Interviewer: An aspartate sits on a loop of the target, a bacterial ArsR family transcriptional regulator, with antibody side chains gathered around it. What do we start from?

The target: MVDNSSSLDTVFRALADPTRRAMLRELATHPRTVSELAAPFDISLAGASKHIQILERAGLIQREVQGRVHTCRLDARPLHVGAEWIRHYERFWNQKLDVLDSLLRAEDARTSTAPSPSLPRTRKPPTSRRKP

The starting antibody Fv: VH: QVQLKQSGAELVRPGASVKLSCKASGYTFTDYGMNWLKKRPGQGLEWIARIYPSDGYIYYNENFKDKATLTAEKSSSNVYMQLSSLTSEDSAVYFCARHKNKVGTISYGGLDVWGTGTTVTVSS VL: DIVMTQSQKFMSTSGGDRVSITCKTSQNLENRVAWFQQKPGQSPKLLIYSASTRHTGVSDRFTGSGSGTEFIFTISYAQSEDLADYFCHQSTGTSSTFGAGTKLELK

A model of the two together, with the target as the first chain:
């Protein structure tokens, strides 16, 4: 049961921005004030506040107010809805691989008389494919 | 070609105001923050302020909050800095400089494009 | 405010030697530090950003290292064209701070 469409849409919309994903990553290490959360980013205060509000509306940030200090904490519980949605389709990918495997085994059985010896694993030199 | 073109040298009297300009070209003006910096002989660079042309937001160095006023004009890709109540301490070369990274990304400390500087001389 | 401290105001070179300049910061900046070169009468030139990444077109004689609160800028083989001021820089959403600079001069 992973489809509360309003909650699911809100979480995925919140995650569909690289700045907001980076903000969540920062909060995964420890809670931060609004100023501290914005500080590593090259962003206006108005822009940072908008991102934080979007994350807060999605329930991904809890804001604690003590005097004039606003502290943001990660709340990962709403991510569960998105994770369950994604996991539901994981079986689809696994099922396709199983079908392909079955087709390959059936073709081997039609053309082969004996099990093939396993090919020795060569050391993969990492010939490092250095990215360009 | 990415460029920042600054206005020419200024000779001004104490107590006056001056408005310096910085015209950006060769890139999307609203994607980057623009800084103004002060350099006096024998002293290090001082950061004055940064404006984000996309939403007009400005961060000021507290020491310059009563001295400098920044504006941006999107239609001409210009950033302006007005310096008020000029004294001899304001005689300096003023630079505009763009962040290397786009707005909304983590800052890596880079200012990759600089104007050539505008010399302001406050004569007694 | 984040303070950037370059303890050496002057450095001397005889040419061809290795020069290293240290920048200490009052807060952990991870890798969010840049290094600049400025020659008299010129605009600053970005050399290193992200602590160790060379900006486009910068000679590999210039390297940066360090993280957190201590950063080092190194010139492998100092040349006459390297005589200049060198300074570290950080930029956050609320402020931008420069070191006071280190002047590299002939011995």

Designer: That is target Asp42, in a loop running from Pro40 to Ser44. Numbering is sequential along each chain, with antibody residues marked heavy or light. Every structure and binding outcome here is a prediction, with no measurement behind it.

Interviewer: What happens with heavy Asp55Asn and Tyr57Ile, in CDR-H2?

Designer: The variant is predicted to bind much more weakly than the start. Heavy Asp55 hydrogen-bonds to target Ser44, while heavy Tyr57 rests against target Ser44 and Leu45. The variant has no reliable pose, but losing a charged acceptor and a broad ring could loosen this edge.

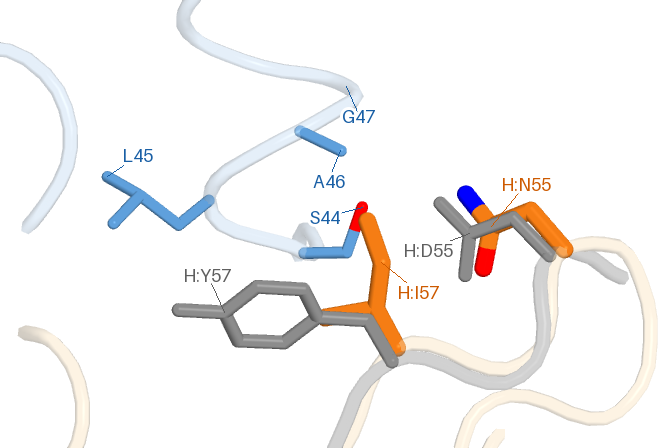
Heavy Asp55Asn and Tyr57Ile near target Ser44 and Leu45, with old side chains gray, new ones orange and the target blue. Dashes in these pictures mark polar contacts in a single prediction; the text goes by what most predictions agree on, which may be fewer bonds.

Interviewer: And heavy Val103Leu in CDR-H3, with light Arg32Asn in CDR-L1?

Designer: Much weaker binding is predicted. Heavy Val103 only grazes target Asp42 and Ile43, and light Arg32 lies against target Pro40. Asparagine may be too short to reach the proline, though the variant's placement is too uncertain to tell.

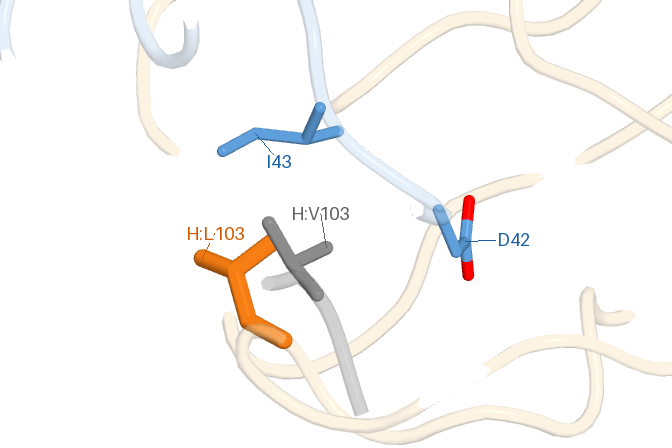
Heavy Val103Leu beside target Asp42 and Ile43.

Interviewer: How about light Thr92Arg and Gly93Val, in CDR-L3?

Designer: They are predicted to make it bind more weakly. Light Thr92 touches target Ala39, and light Gly93 forms backbone hydrogen bonds with target Ala39 and Phe41. No dependable pose emerges; larger side chains might crowd that close approach.

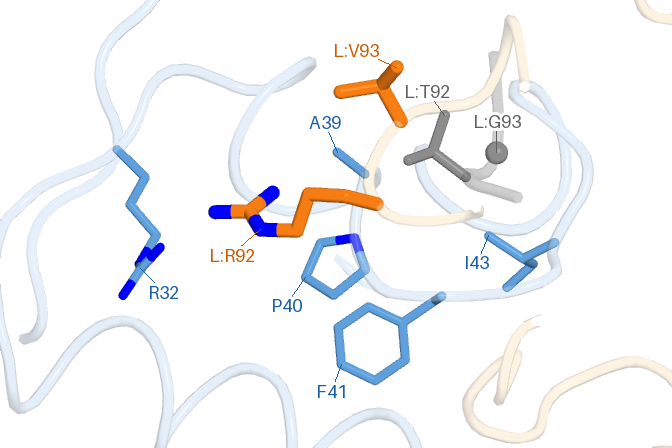
Light Thr92Arg and Gly93Val near target Ala39, Pro40 and Phe41.

Interviewer: What about heavy Tyr52Phe in CDR-H2 and His99Asn in CDR-H3?

Designer: This one is predicted to bind more tightly and becomes the best design so far. Heavy Phe52 still covers target Asp42, Ile43 and Ser44, without tyrosine's hydrogen bonds to the first two. Heavy Asn99 hardly reaches target Asp42, which the histidine bonded, but heavy Ser107 gains a hydrogen bond there. The aspartate may be better served by this new partner.

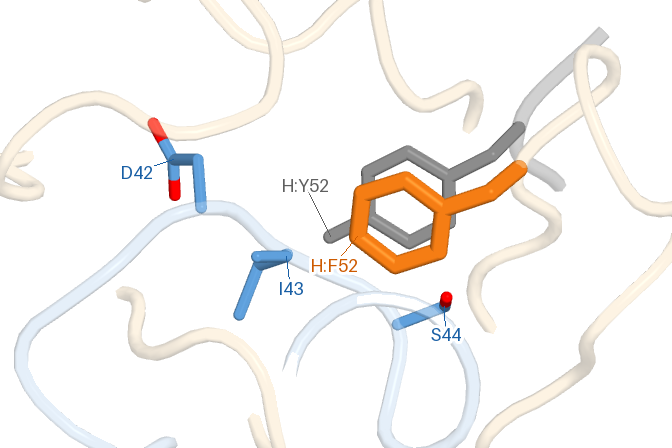
Heavy Tyr52Phe against target Asp42, Ile43 and Ser44.

Interviewer: From there, heavy Phe52His with Gly104Tyr in CDR-H3?

Designer: It is expected to bind far more weakly. Heavy Gly104 uses its backbone to bond target Thr19 and Asp42. The variant cannot be placed confidently, but a ring may not fit there, and histidine offers a smaller, more polar surface than heavy Phe52.

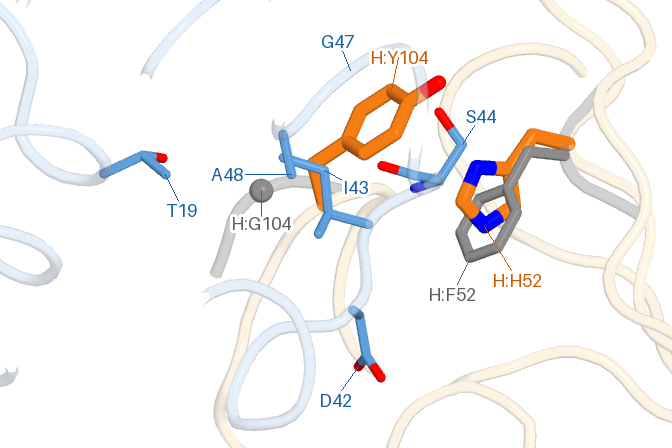
Heavy Phe52His and Gly104Tyr near target Thr19, Asp42 and Ile43.

Interviewer: And heavy Tyr57Phe with Tyr59Trp, both in CDR-H2?

Designer: The prediction is weaker binding. Heavy Phe57 keeps the tyrosine's packing. Heavy Trp59 still bonds the backbone of target Ile43, but loses the bond to target Leu45 and the contact with target Ser44. Tyrosine's hydroxyl can both donate and accept, which may suit this exposed backbone better.

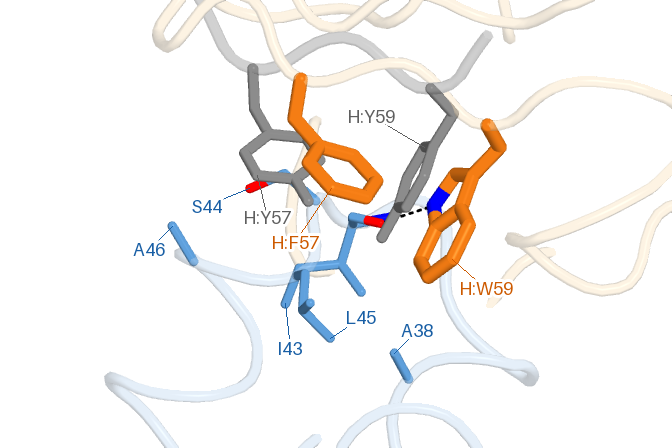
Heavy Tyr57Phe and Tyr59Trp along target Ile43, Ser44 and Leu45.

Interviewer: What do heavy Gly104Arg and Ser107Leu do in CDR-H3?

Designer: They lead to much weaker predicted binding, with no trustworthy pose. Heavy Ser107 bonds the backbone of target Pro40 and also bonds target Asp42. Leucine has no hydroxyl to offer, and arginine adds bulk where the glycine lies close.

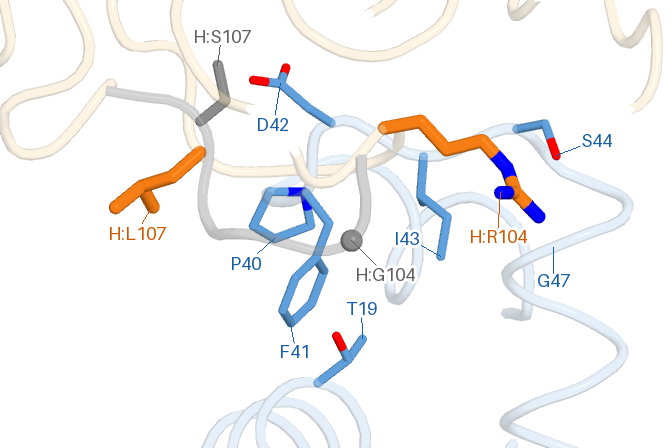
Heavy Gly104Arg and Ser107Leu near target Thr19, Pro40 and Asp42.

Interviewer: And heavy Gly104Ser with Ser107Thr?

Designer: Again the variant is predicted to bind far more weakly. Its pose is unresolved, although both replacements are modest and threonine keeps a hydroxyl. The loop may need glycine's backbone freedom, or have no room for an extra methyl.

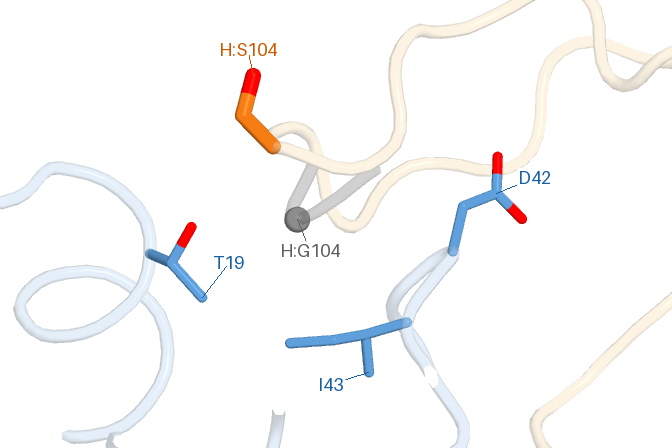
Heavy Gly104Ser near target Thr19, Asp42 and Ile43.

Interviewer: What of heavy Phe52Tyr with Thr105Phe in CDR-H3?

Designer: Predicted binding is much weaker, and no convincing pose appears. Heavy Thr105 pairs its backbone with target Asp42, which a bulky ring could disturb. The start accommodates heavy Tyr52, so suspicion falls on the new phenylalanine, though this trial does not isolate it.

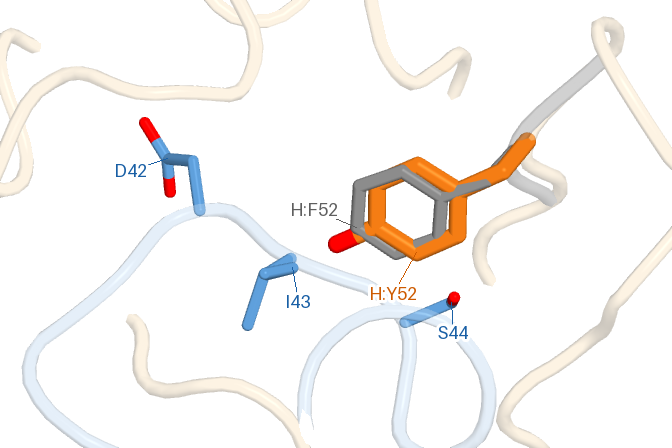
Heavy Phe52Tyr beside target Asp42, Ile43 and Ser44.

Interviewer: Next, heavy Tyr57Ile with Ser107His?

Designer: That pair is predicted to bind much more weakly. It removes the ring lying on target Ser44 and Leu45, and the hydroxyl near target Asp42. Without a reliable pose, either could be responsible.

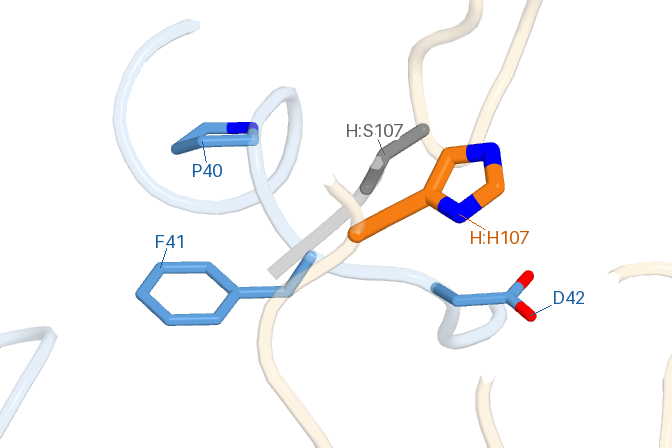
Heavy Ser107His near target Pro40, Phe41 and Asp42.

Interviewer: How do heavy Lys100Leu and Tyr108Asn fare, in CDR-H3?

Designer: The variant is predicted to bind more tightly, making it the best design so far. Neither position touches the target consistently, before or after. However, heavy Val103 now packs against target Ile43, and heavy Ser107 adds bonds to the backbone of target Pro40 and Asp42. The replacements may act indirectly, by settling the loop's shape.

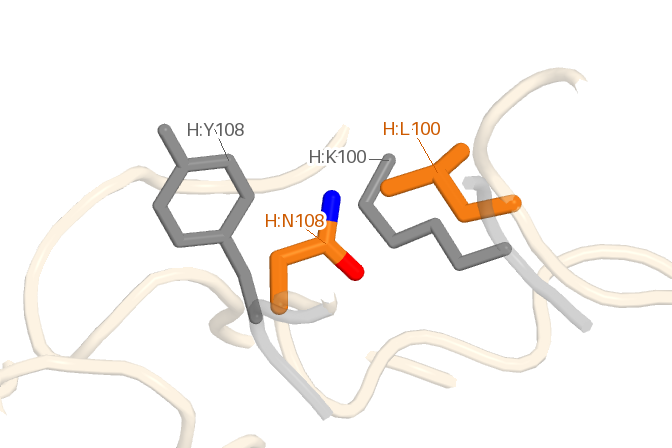
Heavy Lys100Leu and Tyr108Asn, with no target residue close enough to draw.

Interviewer: Building on that, heavy Lys102Glu and Ile106Asp in the same loop?

Designer: Far weaker binding is expected. Heavy Lys102 just brushes target Asp42, and heavy Ile106 covers target Pro40 and Phe41. The new pose is uncertain, but two added negative charges could repel the aspartate, and a carboxylate is a poor match for those nonpolar rings.

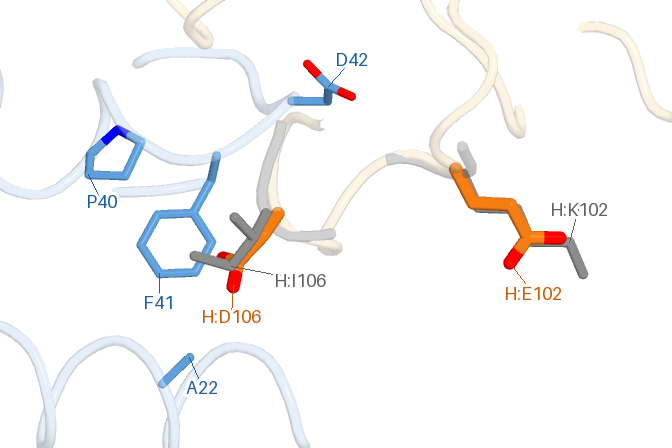
Heavy Lys102Glu and Ile106Asp near target Pro40, Phe41 and Asp42.

Interviewer: And heavy Tyr57Ile with Tyr59Thr?

Designer: They are predicted to make it bind much more weakly. Heavy Ile57 keeps target Ser44 but loses Leu45, while heavy Thr59 makes no lasting contact, giving up both bonds to the target backbone. Heavy Asn99 and Asn101 gain bonds to target Asp42, apparently without making up for the shorter reach.

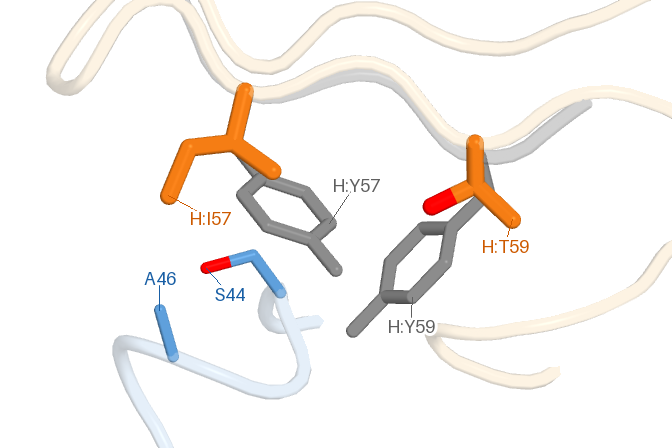
Heavy Tyr57Ile and Tyr59Thr near target Ser44 and Ala46.

Interviewer: What about heavy Val103Lys with light Gly93Met?

Designer: This variant is also predicted to bind far more weakly. Heavy Lys103 loses valine's packing on target Ile43. Light Met93 touches target Ala38, Ala39, Ile43 and Leu45, but drops the backbone bond to target Phe41. Heavy Arg50 gains a salt bridge with target Asp42 as heavy Ser107 lets go of it, suggesting that the close backbone fit matters more than added contacts.

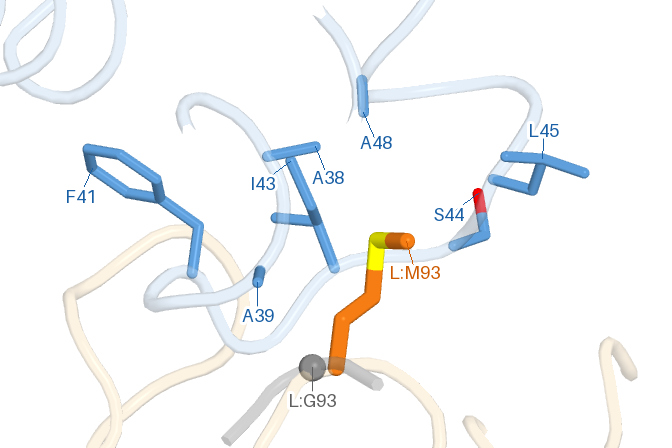
Light Gly93Met among target Ala38, Ala39, Phe41, Ile43 and Leu45.

Interviewer: And light Gly93Ala with Thr94Gln, in CDR-L3?

Designer: Tighter binding is predicted, so this is now the best design so far. Light Ala93 keeps both backbone bonds and adds packing on target Ala39. Light Gln94, longer than the threonine that made no steady contact, bonds the backbone of target Ser35 and also touches Ala39. Heavy Ser107 gains a bond to the backbone of target Phe41, and light Glu30 is no longer close to the like charge of target Glu26. Either replacement could account for the gain.

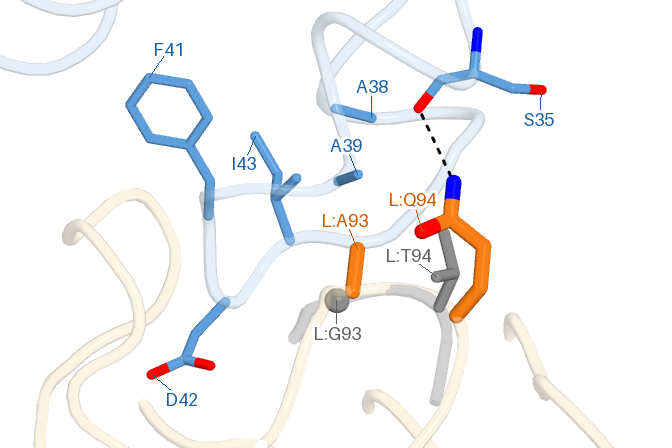
Light Gly93Ala and Thr94Gln near target Ser35, Ala39 and Phe41.

Interviewer: Then heavy Ser107Tyr with light Ala93Asn?

Designer: It is predicted to bind much more weakly. Heavy Tyr107 packs along target Pro40 to Asp42 and still bonds the aspartate, but loses serine's side-chain bonds to that backbone. Light Asn93 loses the bond to target Phe41, and light Gln94 loses its contacts. Both replacements seem too large for this fit.

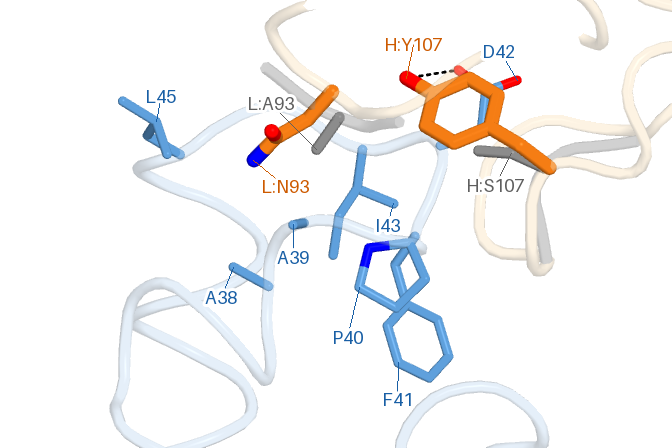
Heavy Ser107Tyr and light Ala93Asn around target Ala39 to Asp42.

Interviewer: Which design comes out best overall?

Designer: The one carrying heavy Tyr52Phe, His99Asn, Lys100Leu and Tyr108Asn, with light Gly93Ala and Thr94Gln. It is predicted to bind far more tightly than the start, with moderate confidence in its interface.

Its sequence: VH: QVQLKQSGAELVRPGASVKLSCKASGYTFTDYGMNWLKKRPGQGLEWIARIFPSDGYIYYNENFKDKATLTAEKSSSNVYMQLSSLTSEDSAVYFCARNLNKVGTISNGGLDVWGTGTTVTVSS VL: DIVMTQSQKFMSTSGGDRVSITCKTSQNLENRVAWFQQKPGQSPKLLIYSASTRHTGVSDRFTGSGSGTEFIFTISYAQSEDLADYFCHQSTAQSSTFGAGTKLELK

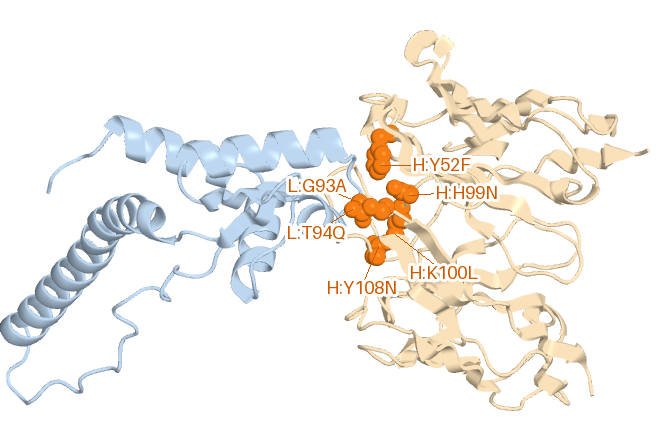
The final complex, with the target pale blue, the binder pale orange and changed side chains as orange spheres.

Interviewer: So what does this target want from a binder?

Designer: The predictions favor close hydrogen bonding to the target backbone from Ala39 to Leu45, though paired replacements leave individual contributions uncertain. Around target Asp42, that means small heavy Gly104, Thr105 and Ser107, flanked by nonpolar heavy Val103 and Ile106. Toward target Ser44 and Leu45, they favor rings at heavy 52, 57 and 59, with tyrosine's hydroxyl at 59 and heavy Asp55 as an acceptor. By target Ala39 and Ser35, they favor compact light Thr92 and Ala93 with the longer, polar light Gln94. They argue against bulk at heavy 104, 105 and 107 or light 93, against shortening the CDR-H2 rings, and against acidic side chains near target Pro40 to Asp42.